A histidine sits among the helical leucines of this site, offering a binder both a ring to lie against and partners for hydrogen bonds. The target is a bacterial restriction system protein with an Mrr-like N-terminal domain, and the binder is a nanobody. All structures and binding outcomes here come from computation, not measurement.

Target sequence: MAMPDFQAVMLPLLTLVSDGKEYRFRDVVETLAQHFELSEEERLELLPSGKAPEFANRVGWATTHLSKARLIERPRRGYLRITERGLSLPGKDRSS

Starting nanobody: QVQLVESGGGLVQAGGSLRLSCAASGRTIFLVHMGWFRQAPGKEREIVGAINLFTGRTYYADSVRGRVTISRDYAQNTVYLQMNSLKPEDTAVYYCAAGRTLDPRAMPRIDSYDYWGQGTQVTVSS

Modelled complex:
């Protein structure tokens, strides 16, 4: 039940958007909060600065890393979408 | 594009133990949860238990609570079902299943599983 670091968020985030549709960032944050079963206390936890929720910030870092790797893109402000490169990621496979 | 293969089924005496294995292959990177279901003749397929592949959280049906354990081996893409204190009522075909749904409340729901194995027979004799 610990709040995941941004690295732990990356694959679940990519999985969420892997249908190719556009997703609003705040809806991604909410879905991932449900996925990780964050407590009410964890959902309300703020950055040390007090300026933003801690978990939303971690989802933002995951988004930035995925975007720099060109696995997701921002088709418009506040929205995310998987790229063709992201859809083409190989899975683990014993054989074809 | 995900294939699931169960193994480890067979005949066991009441009170005994059995360990089922499920090997996953193909595009497994987007799997979120894996589970075990069972179906006895003339009955509906029912959940036995499930595990979230990202968090390790487990779920067990009341009918098997305290008698089964689900574990995983990341290196081999394998999920195990350890069953102890087996009863004749546990006789069924056991199916491995996997899903991509992130909502943890969906983990026990059969309709959240997109990929299914062929099943392995477990028979518990008295």

Residues are numbered sequentially along each chain, not by an antibody scheme. The starting nanobody is the first working design.

## Candidate 1

Q: What is changing the binder's phenylalanine 30 to asparagine, in CDR1, predicted to do to binding?

A: It impairs binding severely. Phe30 rests against the target's Leu14, Thr15 and Ser18, whereas the variant cannot be placed reliably. A small polar amide probably cannot replace the ring's broad contact with this helix.

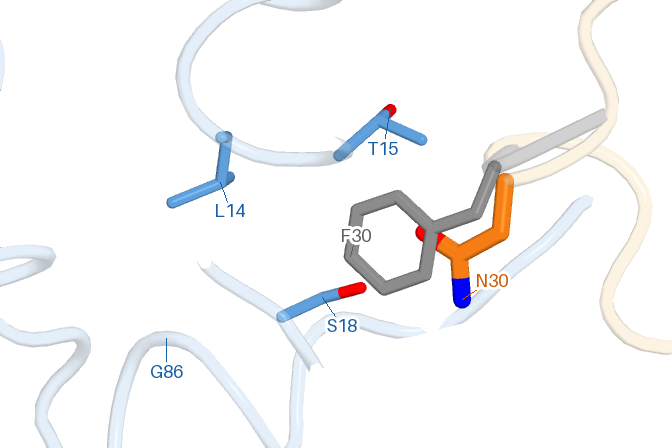
Phenylalanine 30 to asparagine, overlaid on the earlier pose near target Leu14, Thr15 and Ser18, with the old side chain gray, the new orange and target residues blue. In every panel, a dashed line is a polar contact in that particular model; the text counts only contacts that most of the models share.

## Candidate 2

Q: What verdict would you give arginine 57 to lysine (CDR2) with arginine 100 to threonine (CDR3)?

A: Unfavourable; predicted binding goes down. In the working design, Arg57 forms a salt bridge with target Glu37, and Arg100 hydrogen-bonds to target Ser18. The variant's pose is uncertain, and either substitution could be responsible.

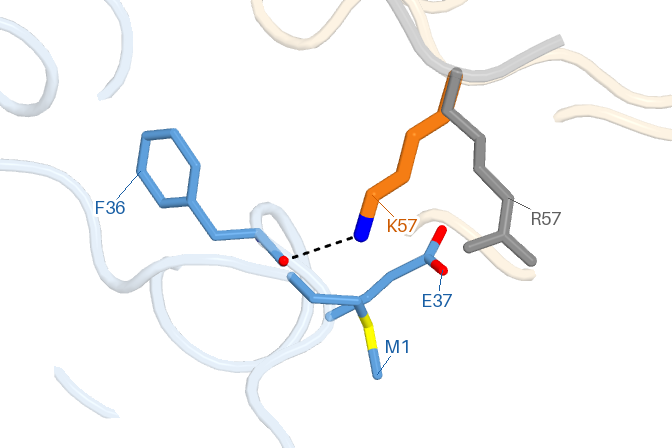
Arginine 57 to lysine, with target Met1, Phe36 and Glu37.

## Candidate 3

Q: Does serine 112 to alanine, in CDR3, damage binding?

A: It doesn't; predicted binding improves. Neither side chain keeps a steady hold on the target, so contacts do not explain the gain. Ala112 joins the working design.

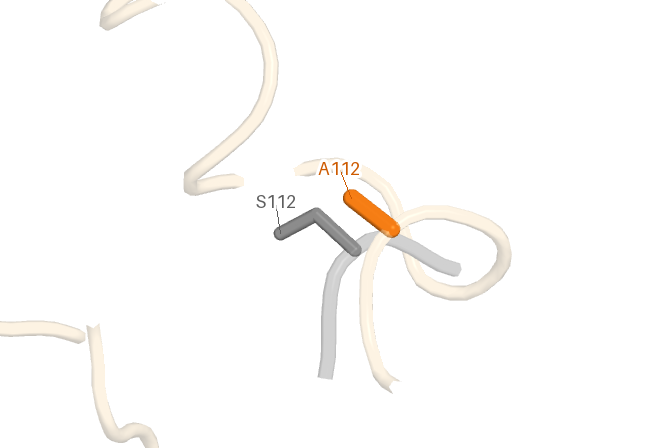
Serine 112 to alanine, with no target residue near enough to draw.

## Candidate 4

Q: Does valine 32 to glutamine (CDR1) with arginine 57 to leucine make a stronger binder than the working design?

A: No, it is predicted to be far weaker. Val32 only grazes target Thr15 and His35, while Arg57 lies against Glu37 and pairs with its charge. No dependable pose emerges for the variant. Leucine cannot form that salt bridge, though the larger, polar Gln32 may also contribute.

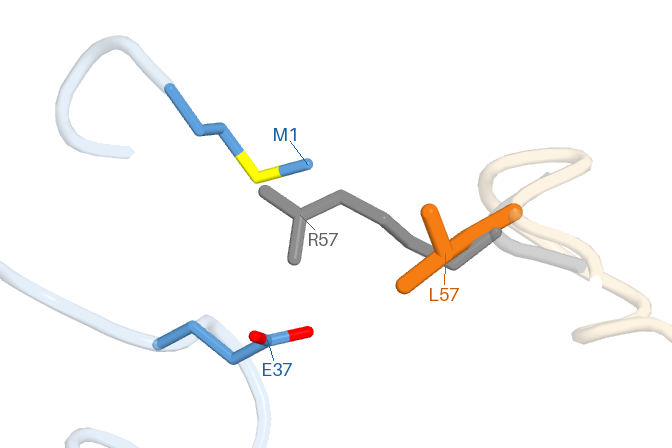
Arginine 57 to leucine, overlaid on the earlier pose near target Met1 and Glu37.

## Candidate 5

Q: Is isoleucine 29 to threonine (CDR1) with leucine 102 to tyrosine (CDR3) an improvement?

A: No, it is a large step backward in predicted binding. Ile29 touches target Leu11, Leu89 and Gly91. Leu102 nestles against target Leu16, Thr31 and His35, and its backbone hydrogen-bonds to His35. The variant has no convincing pose. Added polarity at 29 or added bulk at 102 could each disturb these snug contacts.

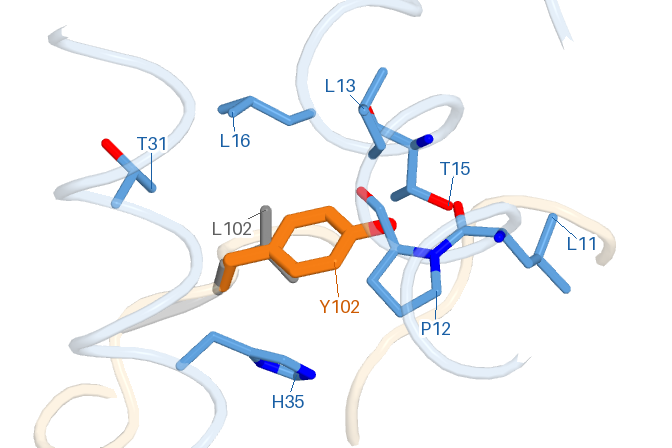
Leucine 102 to tyrosine, overlaid on the earlier pose near target Leu16, Thr31 and His35.

## Candidate 6

Q: How do glycine 26 to aspartate and threonine 28 to valine, both in CDR1, affect binding?

A: They impair it, by prediction. Both original residues brush target Gly91 and Lys92, with Thr28 also reaching Asp93. Such light contacts hardly explain why the variant's pose becomes uncertain; losing glycine's flexibility may alter the loop.

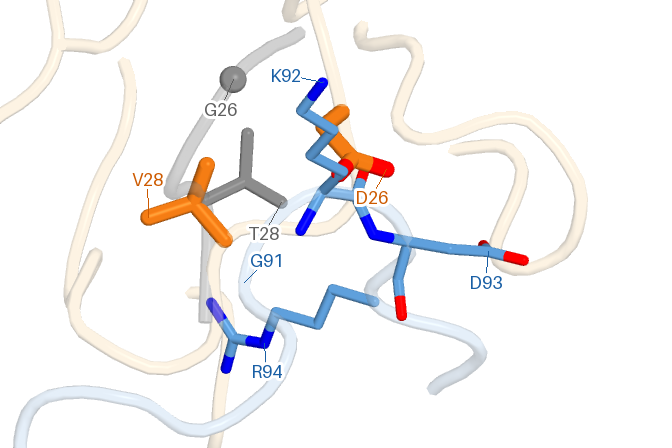
Glycine 26 to aspartate and threonine 28 to valine, overlaid on the earlier pose near target Gly91, Lys92 and Asp93.

## Candidate 7

Q: What is your verdict on leucine 31 to phenylalanine (CDR1) with arginine 100 to asparagine?

A: Strongly unfavourable; predicted binding drops sharply. Leu31 has no lasting target contact, while Arg100 bonds to Ser18. The variant cannot be positioned with confidence. Asparagine may be too short for that bond, but the new ring's effect cannot be separated out.

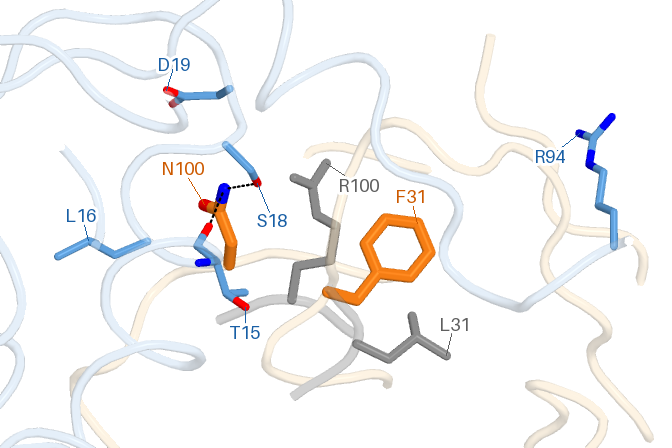
Arginine 100 to asparagine and leucine 31 to phenylalanine, with target Thr15, Ser18 and Asp19.

## Candidate 8

Q: With Ala112 now present, does arginine 57 to lysine with arginine 100 to threonine damage binding?

A: It does; predicted binding suffers. Lys57 keeps the salt bridge to target Glu37, but Thr100 loses the Ser18 bond and merely skims Thr15. Binder Leu102 gains contact with target Pro12. The lost hydrogen bond is the likelier cause.

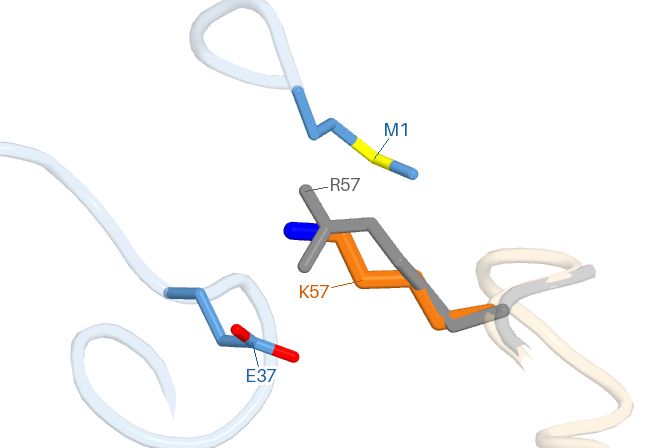
Arginine 57 to lysine, with target Met1 and Glu37.

## Candidate 9

Q: Does phenylalanine 54 to aspartate (CDR2) with arginine 57 to lysine give a stronger binder?

A: No, predicted binding is about equivalent, and the working design stands. Phe54 covers target Leu11, Pro12 and His35; Asp54 retains only His35 but hydrogen-bonds to it. Lys57 preserves the Glu37 salt bridge. Binder Asn52 gains a bond to the His35 backbone, while Leu102 loses its own His35 bond and its Thr31 contact. Gains and losses appear to cancel.

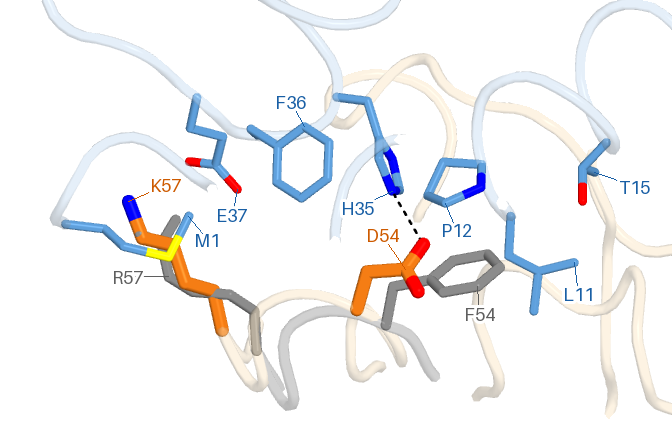
Phenylalanine 54 to aspartate and arginine 57 to lysine, with target Leu11, Pro12, His35 and Glu37.

## Candidate 10

Q: Is arginine 100 to glutamine an improvement on the working design?

A: No, it is a predicted step backward. Gln100 makes only glancing contact with target Thr15, and the Ser18 bond disappears. This lone substitution, consistent with the threonine and asparagine variants, suggests that arginine's reach or charge matters here.

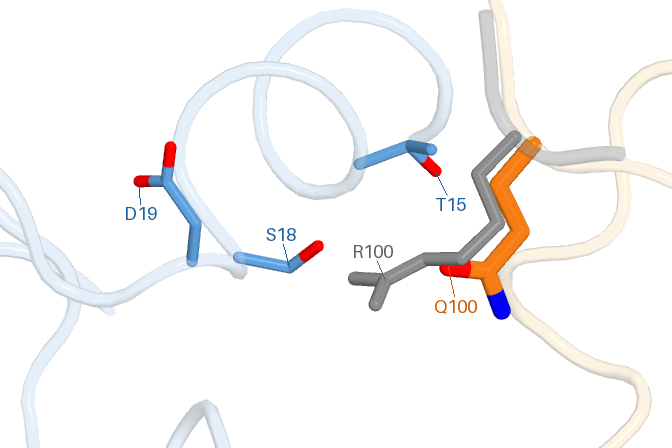
Arginine 100 to glutamine, with target Thr15, Ser18 and Asp19.

## Candidate 11

Q: What do arginine 27 to tyrosine and threonine 28 to methionine, in CDR1, do to binding?

A: They impair predicted binding. Tyr27 keeps arginine's hydrogen bond to the backbone of target Leu87, but Met28 gives up the faint contacts with Gly91, Lys92 and Asp93. Binder Leu102 gains target Pro12, and Thr55 loses target Met1. These small shifts offer no clear explanation.

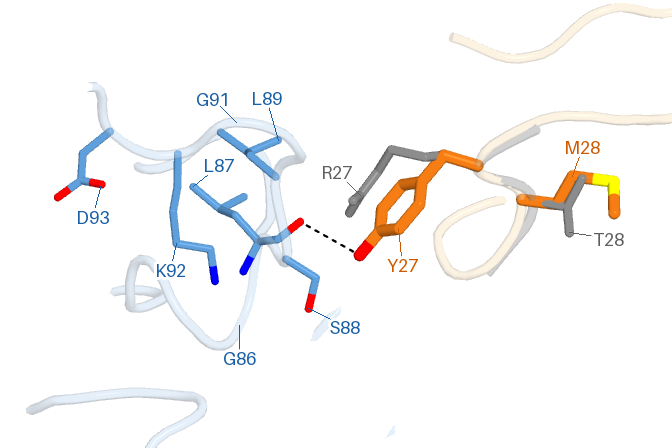
Arginine 27 to tyrosine and threonine 28 to methionine, with target Leu87, Gly91, Lys92 and Asp93.

## Candidate 12

Q: What verdict does phenylalanine 54 to tyrosine deserve?

A: Very unfavourable; predicted binding falls steeply. Phe54 fits against target Leu11, Pro12 and His35, yet one added hydroxyl leaves the variant without a trustworthy pose. There may be no room for a longer side chain.

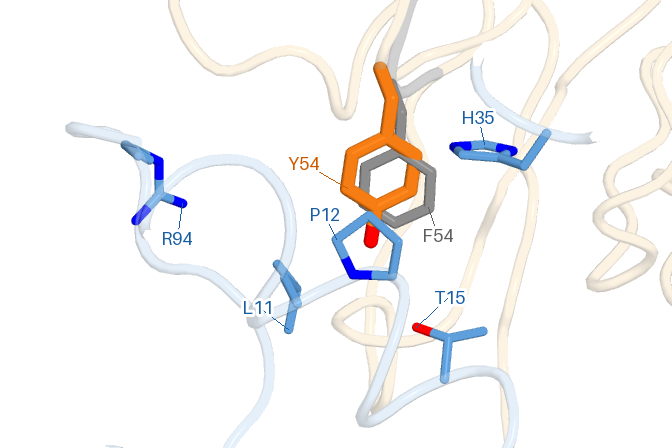
Phenylalanine 54 to tyrosine, with target Leu11, Pro12 and His35.

## Candidate 13

Q: Does phenylalanine 54 to asparagine with threonine 101 to asparagine (CDR3) damage binding?

A: It doesn't; predicted binding improves, and both substitutions enter the working design. Asn54 gives up target Leu11 but keeps Pro12 and His35, adding a hydrogen bond to the histidine. Binder Val32 settles against target Thr15, while Thr55 leaves Met1. The new bond plausibly helps. Position 101 has no steady target contact before or after, but an indirect contribution remains possible.

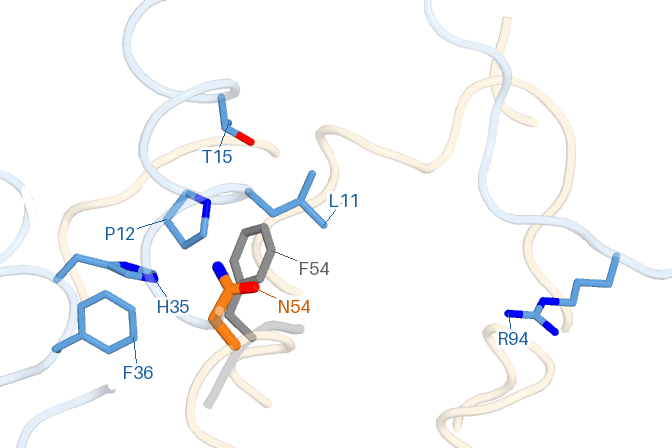
Phenylalanine 54 to asparagine, with target Leu11, Pro12 and His35.

## Candidate 14

Q: Does asparagine 54 to threonine with threonine 55 to leucine, in CDR2, yield a stronger binder?

A: No, a much weaker one is predicted. Thr54 loses Pro12 and the His35 bond, only brushing target His35 and Phe36. Leu55 keeps threonine's Phe36 contact and adds Met1 and Glu37. Binder Phe30 gains target Leu11, while Val32 loses Thr15. The extra packing apparently cannot replace the hold on His35, although Leu55 could itself be disruptive.

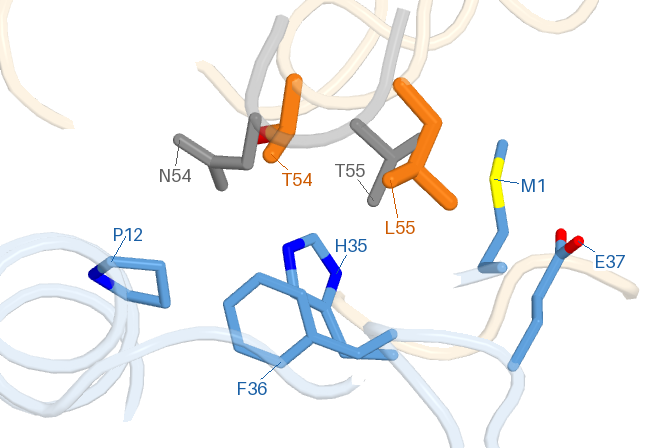
Threonine 55 to leucine and asparagine 54 to threonine, with target Pro12, His35, Phe36 and Glu37.

## Candidate 15

Q: Is isoleucine 29 to valine with asparagine 54 to histidine an improvement?

A: Yes, a large predicted improvement, and the working design takes both. His54 keeps asparagine's contacts with target Pro12 and His35, hydrogen bond included. Where Ile29 presses on target Leu11 and Leu89, Val29 lightly touches these plus Thr15 and Pro90. Binder Val32 loses its packing against Thr15. Histidine may combine a ring's fit with a polar bond, but the contacts neither explain the size of the gain nor assign the credit.

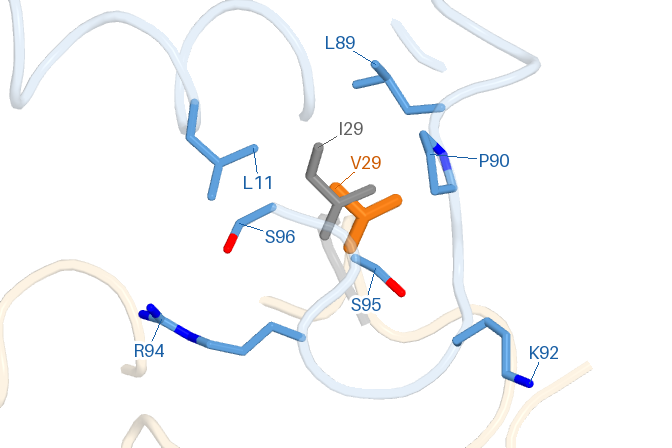
Isoleucine 29 to valine, with target Leu11, Leu89 and Pro90.

## Candidate 16

Q: What do valine 29 to leucine and arginine 57 to lysine do to binding?

A: They leave predicted binding about unchanged, so neither is kept. Leu29 restores firmer contact with target Leu11 and Leu89. Lys57 holds the Glu37 salt bridge and also touches Met1. Both positions seem to tolerate chemically similar side chains.

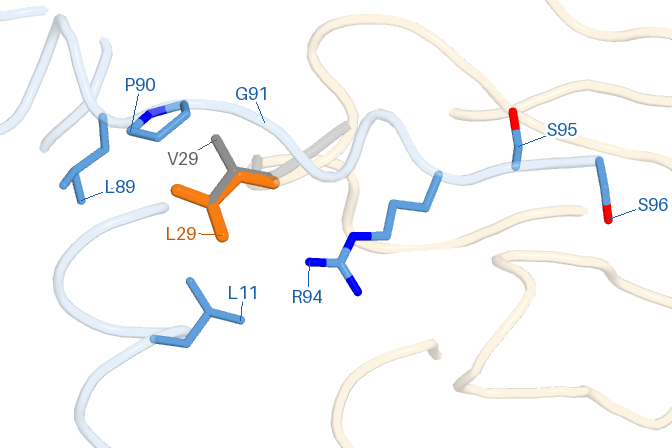
Valine 29 to leucine, with target Leu11, Leu89 and Pro90.

## What the target wants

The best design overall is candidate 15, which carries Val29, His54, Asn101 and Ala112. Its interface is modelled with confidence, and its predicted binding is far better than the starting nanobody's.

Final sequence: QVQLVESGGGLVQAGGSLRLSCAASGRTVFLVHMGWFRQAPGKEREIVGAINLHTGRTYYADSVRGRVTISRDYAQNTVYLQMNSLKPEDTAVYYCAAGRNLDPRAMPRIDAYDYWGQGTQVTVSS

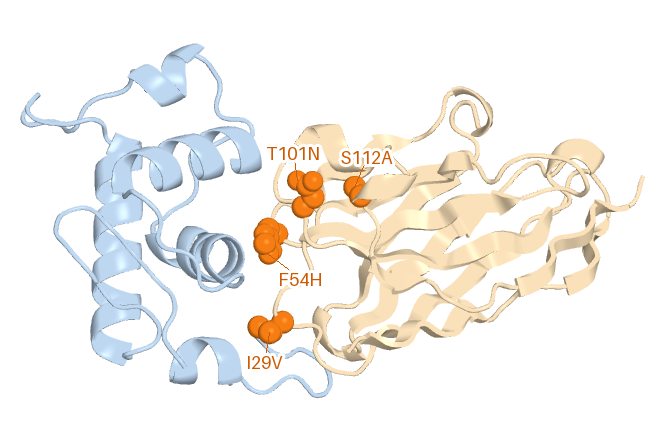
The final complex, with the target pale blue, the binder pale orange and side chains that differ from the start as orange spheres.

The predictions favor a binder that surrounds target His35. Binder position 54 does best with a compact side chain that hydrogen-bonds to it while touching Pro12, as histidine and asparagine do. Binder Leu102 adds packing and a backbone bond to the same histidine.

Along the neighbouring helix, the predictions favor binder Phe30 against Leu14, Thr15 and Ser18, and Arg100 reaching Ser18. Target Glu37 pairs with a positive charge at binder position 57, either arginine or lysine, and position 29 suits an aliphatic side chain near Leu11 and Leu89. The binder's Arg27 bonds to the backbone of target Leu87 and Leu89, its Thr55 meets Phe36, and its Pro104 meets Gln34 and Glu37, though none of these three is tested alone.

The clearest things to avoid, by prediction, are asparagine at 30, tyrosine at 54 and shorter neutral side chains at 100. Threonine at 29 or 54, leucine at 55 or 57 and tyrosine at 102 also warrant caution, but each appears only in a pair, so its own effect is uncertain.